# Fitting a minibinder to a COX assembly protein

The surface this binder covers is largely helical, with aromatic and aliphatic side chains bordered by charged ones. It belongs to a COX assembly mitochondrial protein from Trebouxiophyceae, and the sequence shown may be one domain of it.

Target: MKLPEQHVSRKVEEALLYRLKQKALEECKERAQAYADCCSGRVFSAVWSCREEFKDLNVCLSQHTTPQVLNELKRRWMEAGQPETPKWDALLKNL

Starting binder, 85 residues: LNHLKRRTKKILRILQKITRILIKIIAKKTGDPEEPMFLKKLDKIFNMGRLKVDEAKSKEEVETAVFLMISDLHKLLDKFLFNDN

A model of the two together, with the target as the first chain:
């Protein structure tokens, strides 16, 4: 049984998720750098050559972009009055 | 900053075109009935990437936008090539 999701529009959900991904990337910066280093000079061969680095990065990102974390971010945005220009540092704190 | 955004979007458009061609070639050889879905998702990834580049307020934000777009592209290509859902 899944926890109830907070109701927001699809555009708002995508915007919140994007900001959450930006935060997750900061938390996973070593893995992101390793992936970026492996991909340097590659385009499609990176799908095969850097697959391990990509999987490591995705595991780390997944830990910081769970549905529960996204739902909490949605809840905080709703409590802040659904601002058009959110105070992102405050919303994302301790997530 | 505007110069960087224009250059970046031009590069992304070229990458998108190349990737579409590769998906079409591979899908034709394998007979993949899901080709239209992959092309639609590809276009959505690049449309979103260009939008985030336009919204960026610094060079660092442009770089992050491109990085996250490439990550999404890699996920799509991984599913297309390895059929791993």
């Amino acid at each position: 049984m899944k926890l109830p999701e907070q109701h927001v529009s699809r555009k708002v959900e995508e915007a919140l998720l994007y900001r959450l991904k930006q935060k997750a990337l900061e938390e996973c910066k070593e893995r992101a750098q390793a992936y970026a280093d492996c991909c340097s000079g590659r385009v499609f061969s990176a799908v095969w050559s850097c697959r391990e680095e990509f999987k490591d990065l995705n595991v780390c990102l997944s830990q910081h972009t769970t549905p529960q974390v996204l739902n909490e971010l949605k809840r905080r945005w709703m409590e802040a009055g659904q601002p058009e220009t959110p105070k992102w540092d405050a919303l994302l704190k301790n997530l | 900053l505007n110069h960087l955004k224009r250059r970046t979007k031009k590069i992304l458009r070229i990458l998108q075109k190349i990737t579409r061609i590769l998906i079409k070639i591979i899908a034709k050889k394998t007979g993949d009935p899901e080709e239209p879905m992959f092309l639609k998702k590809l276009d959505k990834i690049f449309n979103m990437g260009r939008l985030k580049v336009d919204e960026a307020k610094s060079k660092e934000e442009v770089e992050t936008a491109v990085f996250l777009m490439i990550s999404d592209l890699h996920k799509l290509l991984d599913k297309f090539l390895f059929n791993d859902n």

The structures here are computed, so every effect on binding is a prediction rather than a measurement. Each round makes one or more substitutions in the running best, initially the starting binder, and is judged against it. Target residues are labeled as such, and all others belong to the binder.

## Round 1

In helix 3, Ala65 grazes target Tyr18, and Leu68 rests on target Tyr18, Lys21 and Leu25. His74 hydrogen-bonds to target Tyr35 and meets target Val47 and Phe54, while Phe82 covers target Trp48 and Arg51. What does Ala65→His/Leu68→Phe/His74→Val/Phe82→Leu do?

It is predicted to diminish binding and is dropped. No reliable pose emerges. Valine cannot make histidine's side-chain hydrogen bond, but any of the substitutions could be responsible.

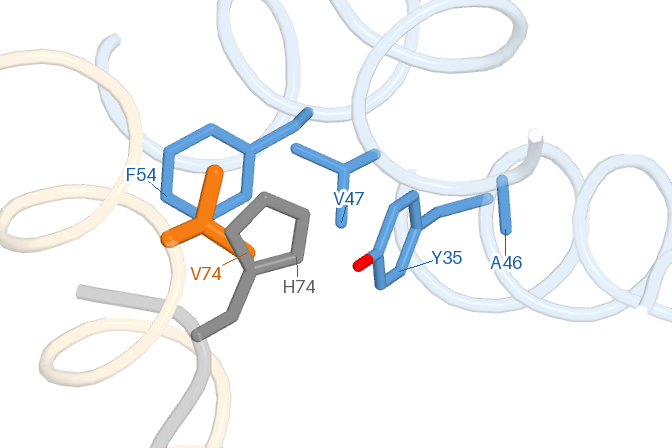
His74→Val beside target Tyr35, Val47 and Phe54, with the old side chain gray, the new one orange and target residues blue. Each close-up shows one of several predicted models, with close polar atoms joined by dashes; the discussion ignores those that don't recur across predictions.

## Round 2

Phe67, in helix 3, lies against target Leu25, Ala32, Tyr35 and Leu57. How does Phe67→Arg fare?

Arginine is predicted to diminish binding, so phenylalanine stays. The variant cannot be placed with confidence, probably because this hydrophobic patch offers little to compensate for burying a charge.

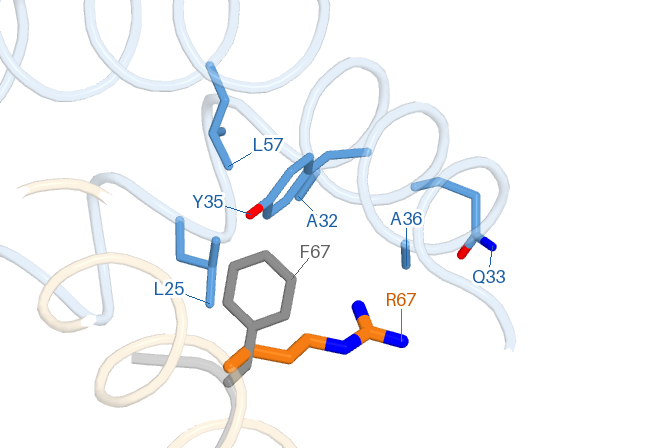
Phe67→Arg among target Leu25, Ala32, Tyr35 and Leu57.

## Round 3

Lys44, in helix 2, has no lasting contact with the target. What follows from Lys44→His?

Predicted binding is about the same, and the running best stands. Histidine only brushes target Glu14, apparently too lightly to matter.

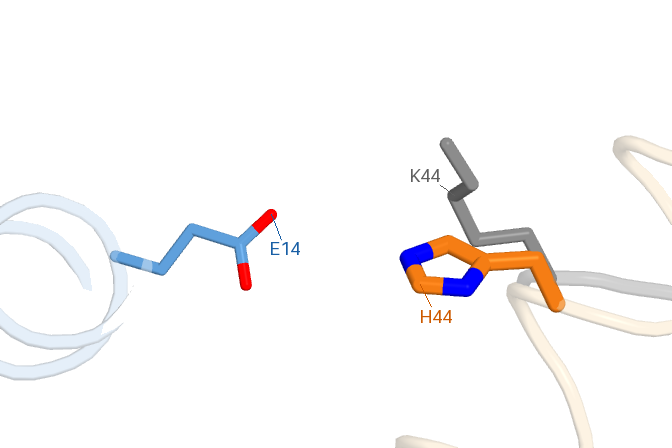
Lys44→His near target Glu14.

## Round 4

Along helix 3, Phe67 and Leu68 share target Leu25, Leu77 meets target Phe44 and Val47, and Asp78 forms a salt bridge with target Arg51. What is the effect of Phe67→Asp/Leu68→Tyr/Leu77→Val/Asp78→Phe?

The set is predicted to diminish binding and is left behind. It yields no dependable pose. A carboxylate facing the hydrophobic patch is a plausible cause, echoing round 2, though it is not tested alone.

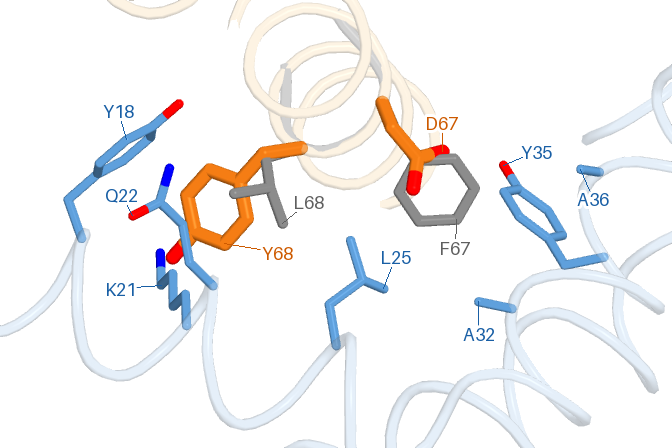
Phe67→Asp/Leu68→Tyr laid onto the earlier design's pose, near target Tyr18, Leu25 and Tyr35.

## Round 5

The ring of Phe67 spans target Leu25, Ala32, Tyr35 and Leu57. What happens with Phe67→Leu?

Modeled binding holds roughly level, and Phe67 is retained. Leucine keeps those contacts except target Leu57. Elsewhere, Leu15, Thr64 and Ile70 settle against target Val43, Leu25 and Tyr35, respectively. Taken with round 2, this suggests that hydrophobic character matters more here than an aromatic ring.

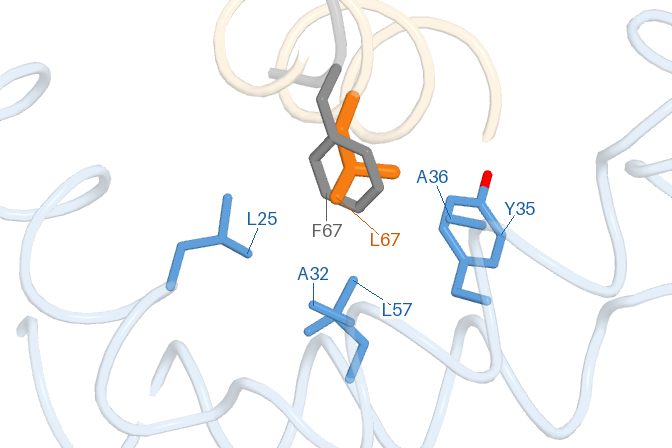
Phe67→Leu with target Leu25, Ala32, Tyr35 and Leu57.

## Round 6

Leu22, in helix 1, leans on target Phe44. How does Leu22→Ser compare?

The prediction hardly moves, so leucine remains. Serine still meets target Phe44, and Phe82 adds contact with target Val47. Ile18 and Thr19 also lie against target Phe44, which may make a large side chain at 22 dispensable.

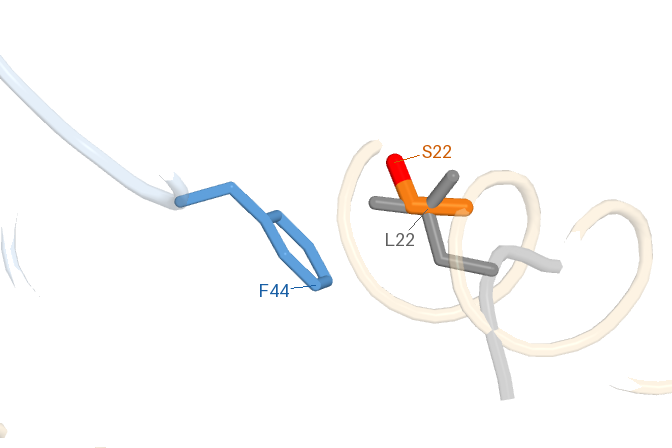
Leu22→Ser beside target Phe44.

## Round 7

Lys52, in helix 2, lies along target Tyr18. What comes of Lys52→Val?

Binding is predicted to stay much as it was, and valine is not adopted. It keeps the contact with target Tyr18, while Leu68 gains target Gln22 and Leu81 loses target Val47. The tyrosine contact seems not to require a positive charge.

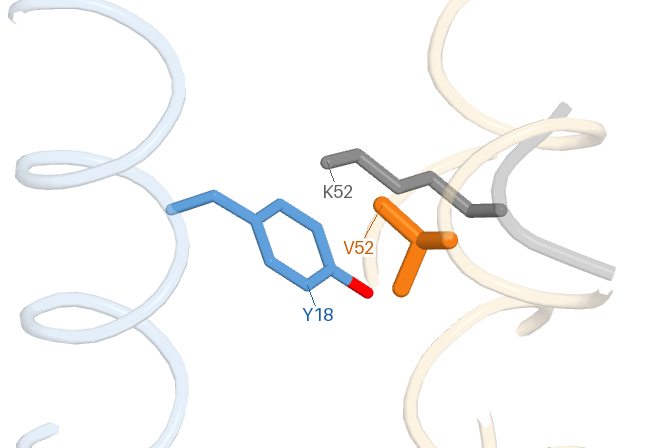
Lys52→Val beside target Tyr18.

## Round 8

Arg7, in helix 1, makes no persistent target contact. Does Arg7→Lys alter binding?

No appreciable change is predicted, and the running best stays. Lysine also remains off the interface and preserves the charge, which likely explains the result.

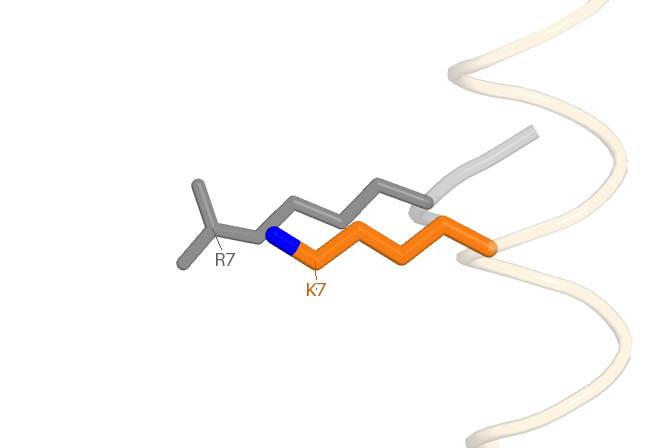
Arg7→Lys, with no target residue close enough to draw.

## Round 9

Thr19, in helix 1, sits against target Phe44. What does Thr19→Lys bring?

Computed binding is essentially unchanged, so threonine is kept. Lysine hydrogen-bonds to the backbone of target Val43 in place of the ring contact, perhaps an even trade.

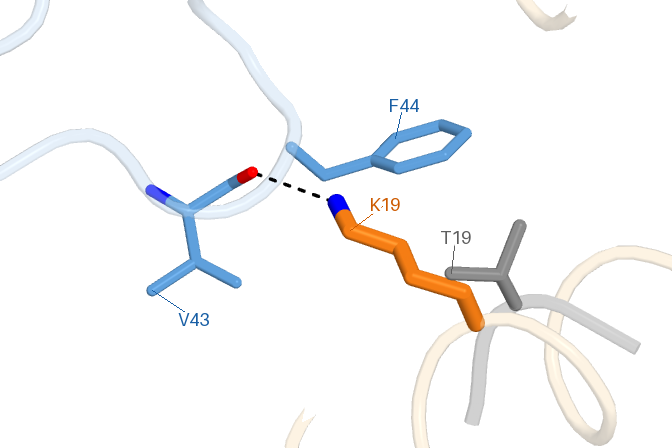
Thr19→Lys with target Val43 and Phe44.

## Round 10

In helix 3, Ile70 skims target Tyr35, and Ser71 skims target Phe54 and Asn58. His74 hydrogen-bonds to target Tyr35, and Asp78 pairs with target Arg51. Where does Ile70→Val/Ser71→Glu/His74→Leu/Asp78→Tyr lead?

This combination is predicted to diminish binding and is discarded. Its placement is uncertain. Removing the polar partners of target Tyr35 and Arg51 could contribute, as could putting a charge near target Phe54.

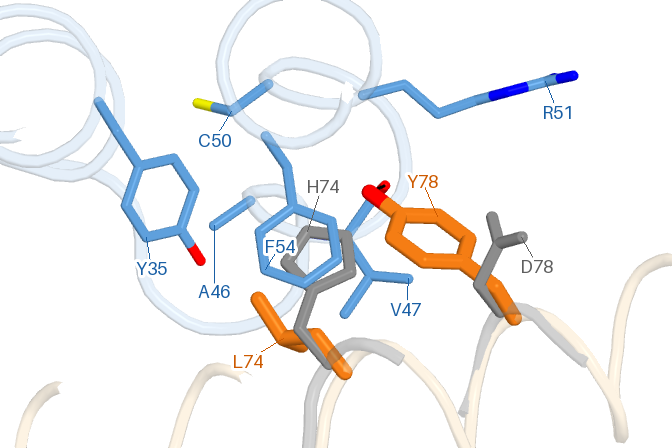
His74→Leu/Asp78→Tyr near target Tyr35, Val47, Arg51 and Phe54.

## Round 11

Ile18, in helix 1, contacts target Phe44. In helix 3, Leu68 covers target Tyr18, Lys21 and Leu25, Lys75 lies on target Phe54, and Asp78 bridges to target Arg51. How does Ile18→Val/Leu68→Gly/Lys75→Arg/Asp78→Asn perform?

The running best stands, as these substitutions are predicted to diminish binding. No trustworthy pose is available. Glycine is a reasonable suspect because it removes a packing side chain and tends to destabilize helices, but its effect is not isolated.

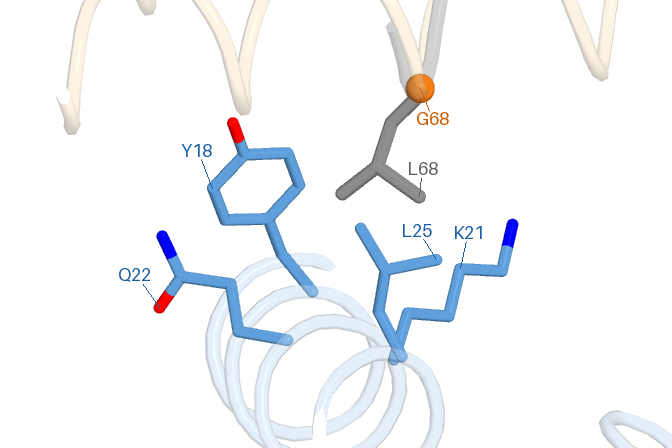
Leu68→Gly laid onto the earlier design's pose, with target Tyr18, Lys21, Gln22 and Leu25.

## Round 12

Leu15, in helix 1, grazes target Val43, and Lys52 meets target Tyr18. Late in helix 3, Asp78 pairs with target Arg51, and Leu81 rests on target Val47 and Trp48. What results from Leu15→Glu/Lys52→Met/Asp78→Ile/Leu81→Lys?

Together they are predicted to diminish binding, and none is kept. The bound arrangement is unresolved. Replacing leucines with charged residues beside nonpolar target side chains may be costly, as may losing the salt bridge.

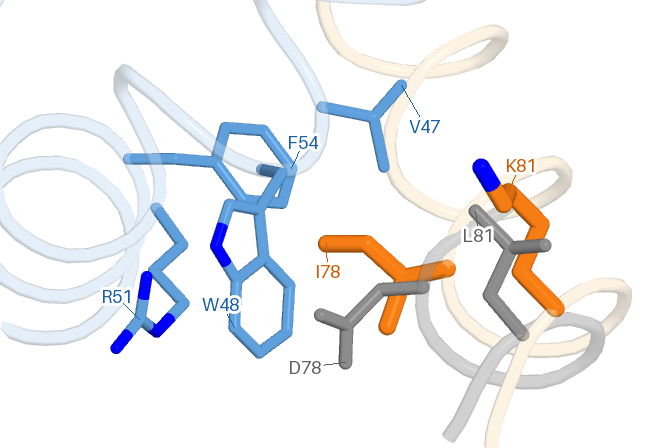
Asp78→Ile/Leu81→Lys with target Val47, Trp48, Arg51 and Phe54.

## Round 13

Ser71, midway along helix 3, makes only glancing contact with target Phe54 and Asn58. What does Ser71→Val do?

It is predicted to boost binding greatly, and this variant becomes the running best. Valine lightly touches target Tyr35, Phe54, Leu57 and Leu61. Elsewhere, Lys44 comes near the like-charged target Arg10.

A small nonpolar side chain probably suits these hydrophobic surroundings better than a hydroxyl, which must shed water to be buried. The light contacts alone do not explain the size of the gain.

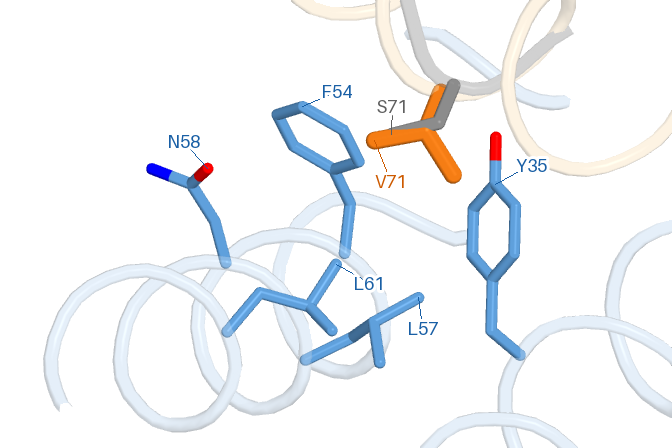
Ser71→Val among target Tyr35, Phe54, Leu57, Asn58 and Leu61.

## Round 14

Lys52 and Leu68 both contact target Tyr18, Val71 brushes the patch around target Phe54, and Leu81 meets target Val47 and Trp48. How does Lys52→Glu/Leu68→Ser/Val71→Ala/Leu81→Met fare?

The set is predicted to diminish binding sharply and is rejected. No convincing pose is found. Shrinking the side chains at both 68 and 71 plausibly strips nonpolar surface from the middle of the interface, although the other substitutions may share the blame.

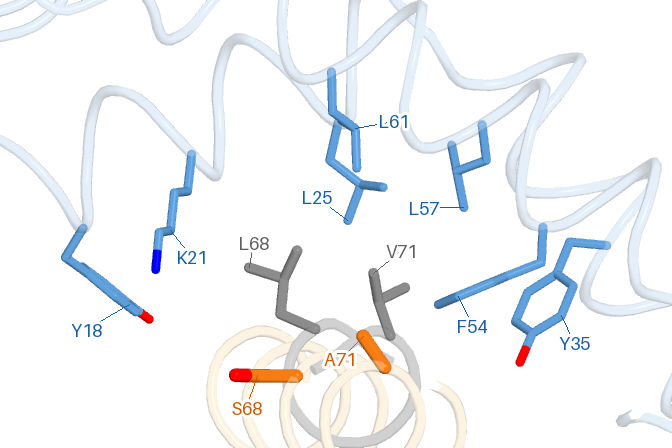
Leu68→Ser/Val71→Ala near target Tyr18, Leu25, Tyr35 and Phe54.

## Round 15

Thr19 touches target Phe44, Phe67 occupies the patch around target Tyr35 and Leu57, Leu68 covers target Tyr18, Lys21 and Leu25, and Phe82 lies on target Trp48 and Arg51. What follows from Thr19→Ile/Phe67→Arg/Leu68→Ile/Phe82→Leu?

These substitutions are predicted to diminish binding greatly, leaving the running best in place. Both isoleucines preserve their predecessors' contacts, but Arg67 only skims target Leu25, Ala32 and Gln33, and Leu82 has no stable partner. Asp84, in the closing loop, loses a salt bridge to target Arg51.

Val71 sits closer against target Phe54 and Leu61, and Lys44 leaves target Arg10, evidently without compensating. Round 2 makes Arg67 a likely contributor, and Leu82 may add to the loss.

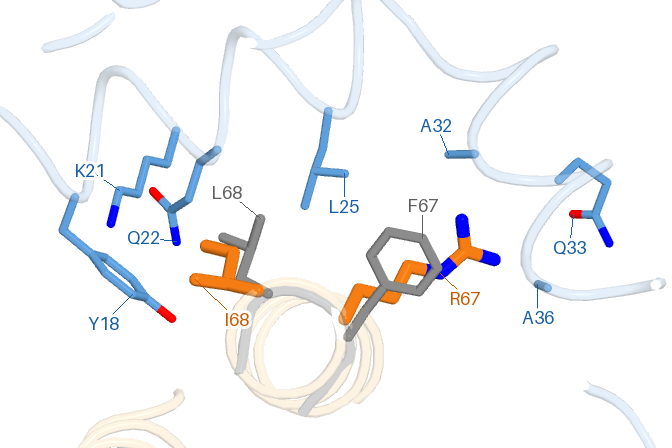
Phe67→Arg/Leu68→Ile with target Tyr18, Lys21, Leu25, Ala32 and Gln33.

## Round 16

Lys52 still rests against target Tyr18 from helix 2. What is the effect of Lys52→His?

Histidine is predicted to boost binding and joins Val71 in the running best. It keeps the contact with target Tyr18, while Lys44 gains a salt bridge to target Glu14 and Leu68 reaches target Gln22.

A ring may fit the tyrosine better than a flexible chain does. Valine also removed the charge and brought the target Gln22 contact without benefit, so those features seem insufficient, though that comparison predates Val71.

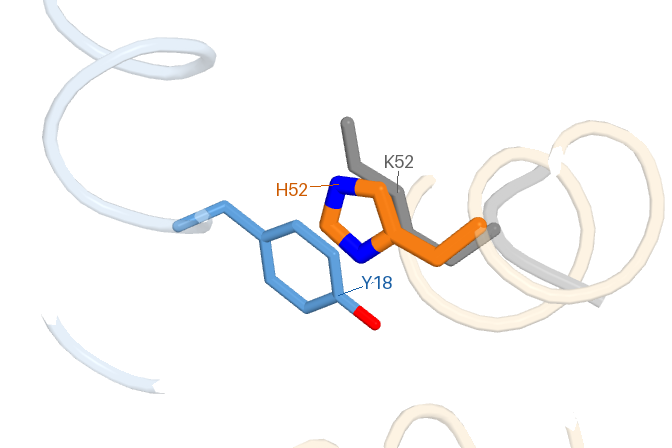
Lys52→His beside target Tyr18.

## Round 17

Lys44 pairs with target Glu14 and lies near target Arg10. In helix 3, Thr64 grazes target Tyr18, Gln22 and Leu25, His74 hydrogen-bonds to target Tyr35, and Asp78 bridges to target Arg51. What comes of Lys44→His/Thr64→Ile/His74→Gln/Asp78→Asn?

The combination is predicted to boost binding and is carried forward whole. His44 hydrogen-bonds to target Glu14 without the like-charge encounter, and Ile64 settles on target Leu25. Gln74 lies against target Tyr35 and Phe54, keeps the hydrogen bond to the tyrosine, and adds one to the backbone of target Val47. Asn78 gives up the salt bridge and only brushes target Val47, Arg51 and Phe54.

Elsewhere, Leu15, Val71 and Phe82 gain packing against target Phe44, Phe54 and Val47, respectively, while Leu77 loses target Phe44 and Leu81 loses target Val47. New packing, hydrogen bonding and reduced repulsion may outweigh the lost salt bridges, but no single substitution can take the credit.

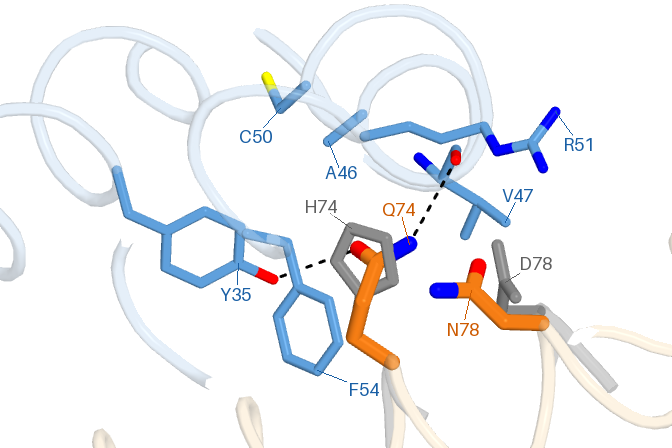
His74→Gln/Asp78→Asn with target Tyr35, Val47, Arg51 and Phe54.

## What this target wants from a binder

The overall best is the round 17 design. It carries Lys44→His/Lys52→His/Thr64→Ile/Ser71→Val/His74→Gln/Asp78→Asn, a set predicted to boost binding greatly over the start, and its interface is modeled with confidence.

Final binder: LNHLKRRTKKILRILQKITRILIKIIAKKTGDPEEPMFLKKLDHIFNMGRLHVDEAKSKEEVEIAVFLMIVDLQKLLNKFLFNDN

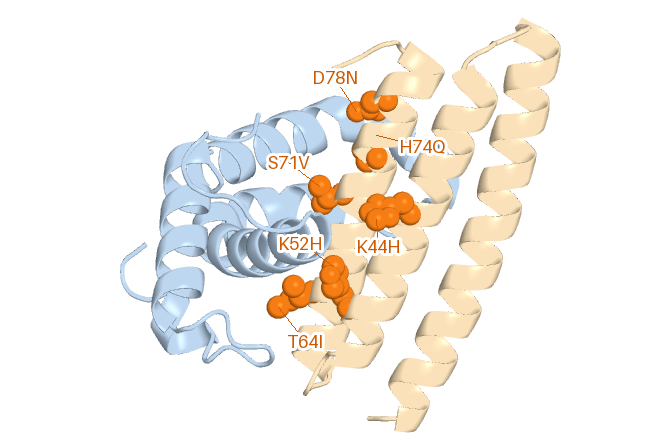
The final complex, with the target pale blue, the binder pale orange and side chains that differ from the start as orange spheres.

The predictions favor a hydrophobic face on helix 3 as the core of the interface. The clearest preference is for valine over serine at 71, facing target Phe54. Position 67 takes phenylalanine or leucine against target Leu25, Ala32 and Tyr35. Ile64 and Leu68 extend the face around target Leu25, while Leu77, Leu81 and Phe82 together cover target Val47 and Trp48.

Around this core, the predictions favor histidine at 52 against target Tyr18. The best design also has hydrogen-bonding side chains at 44 and 74, and salt bridges from Asp72 and Asp84 to target Lys21 and Arg51, though their separate worth in it is unknown. Helix 1 covers target Phe44 and tolerates lysine at 19 or serine at 22. The Asp78 salt bridge appears dispensable in the final setting.

Above all, the predictions favor keeping charge away from position 67. With less certainty, since these substitutions came in groups, they also argue against tiny side chains at 68, nonpolar ones at 74 and 78, charges at 15, 71 and 81, and removing the ring at 82.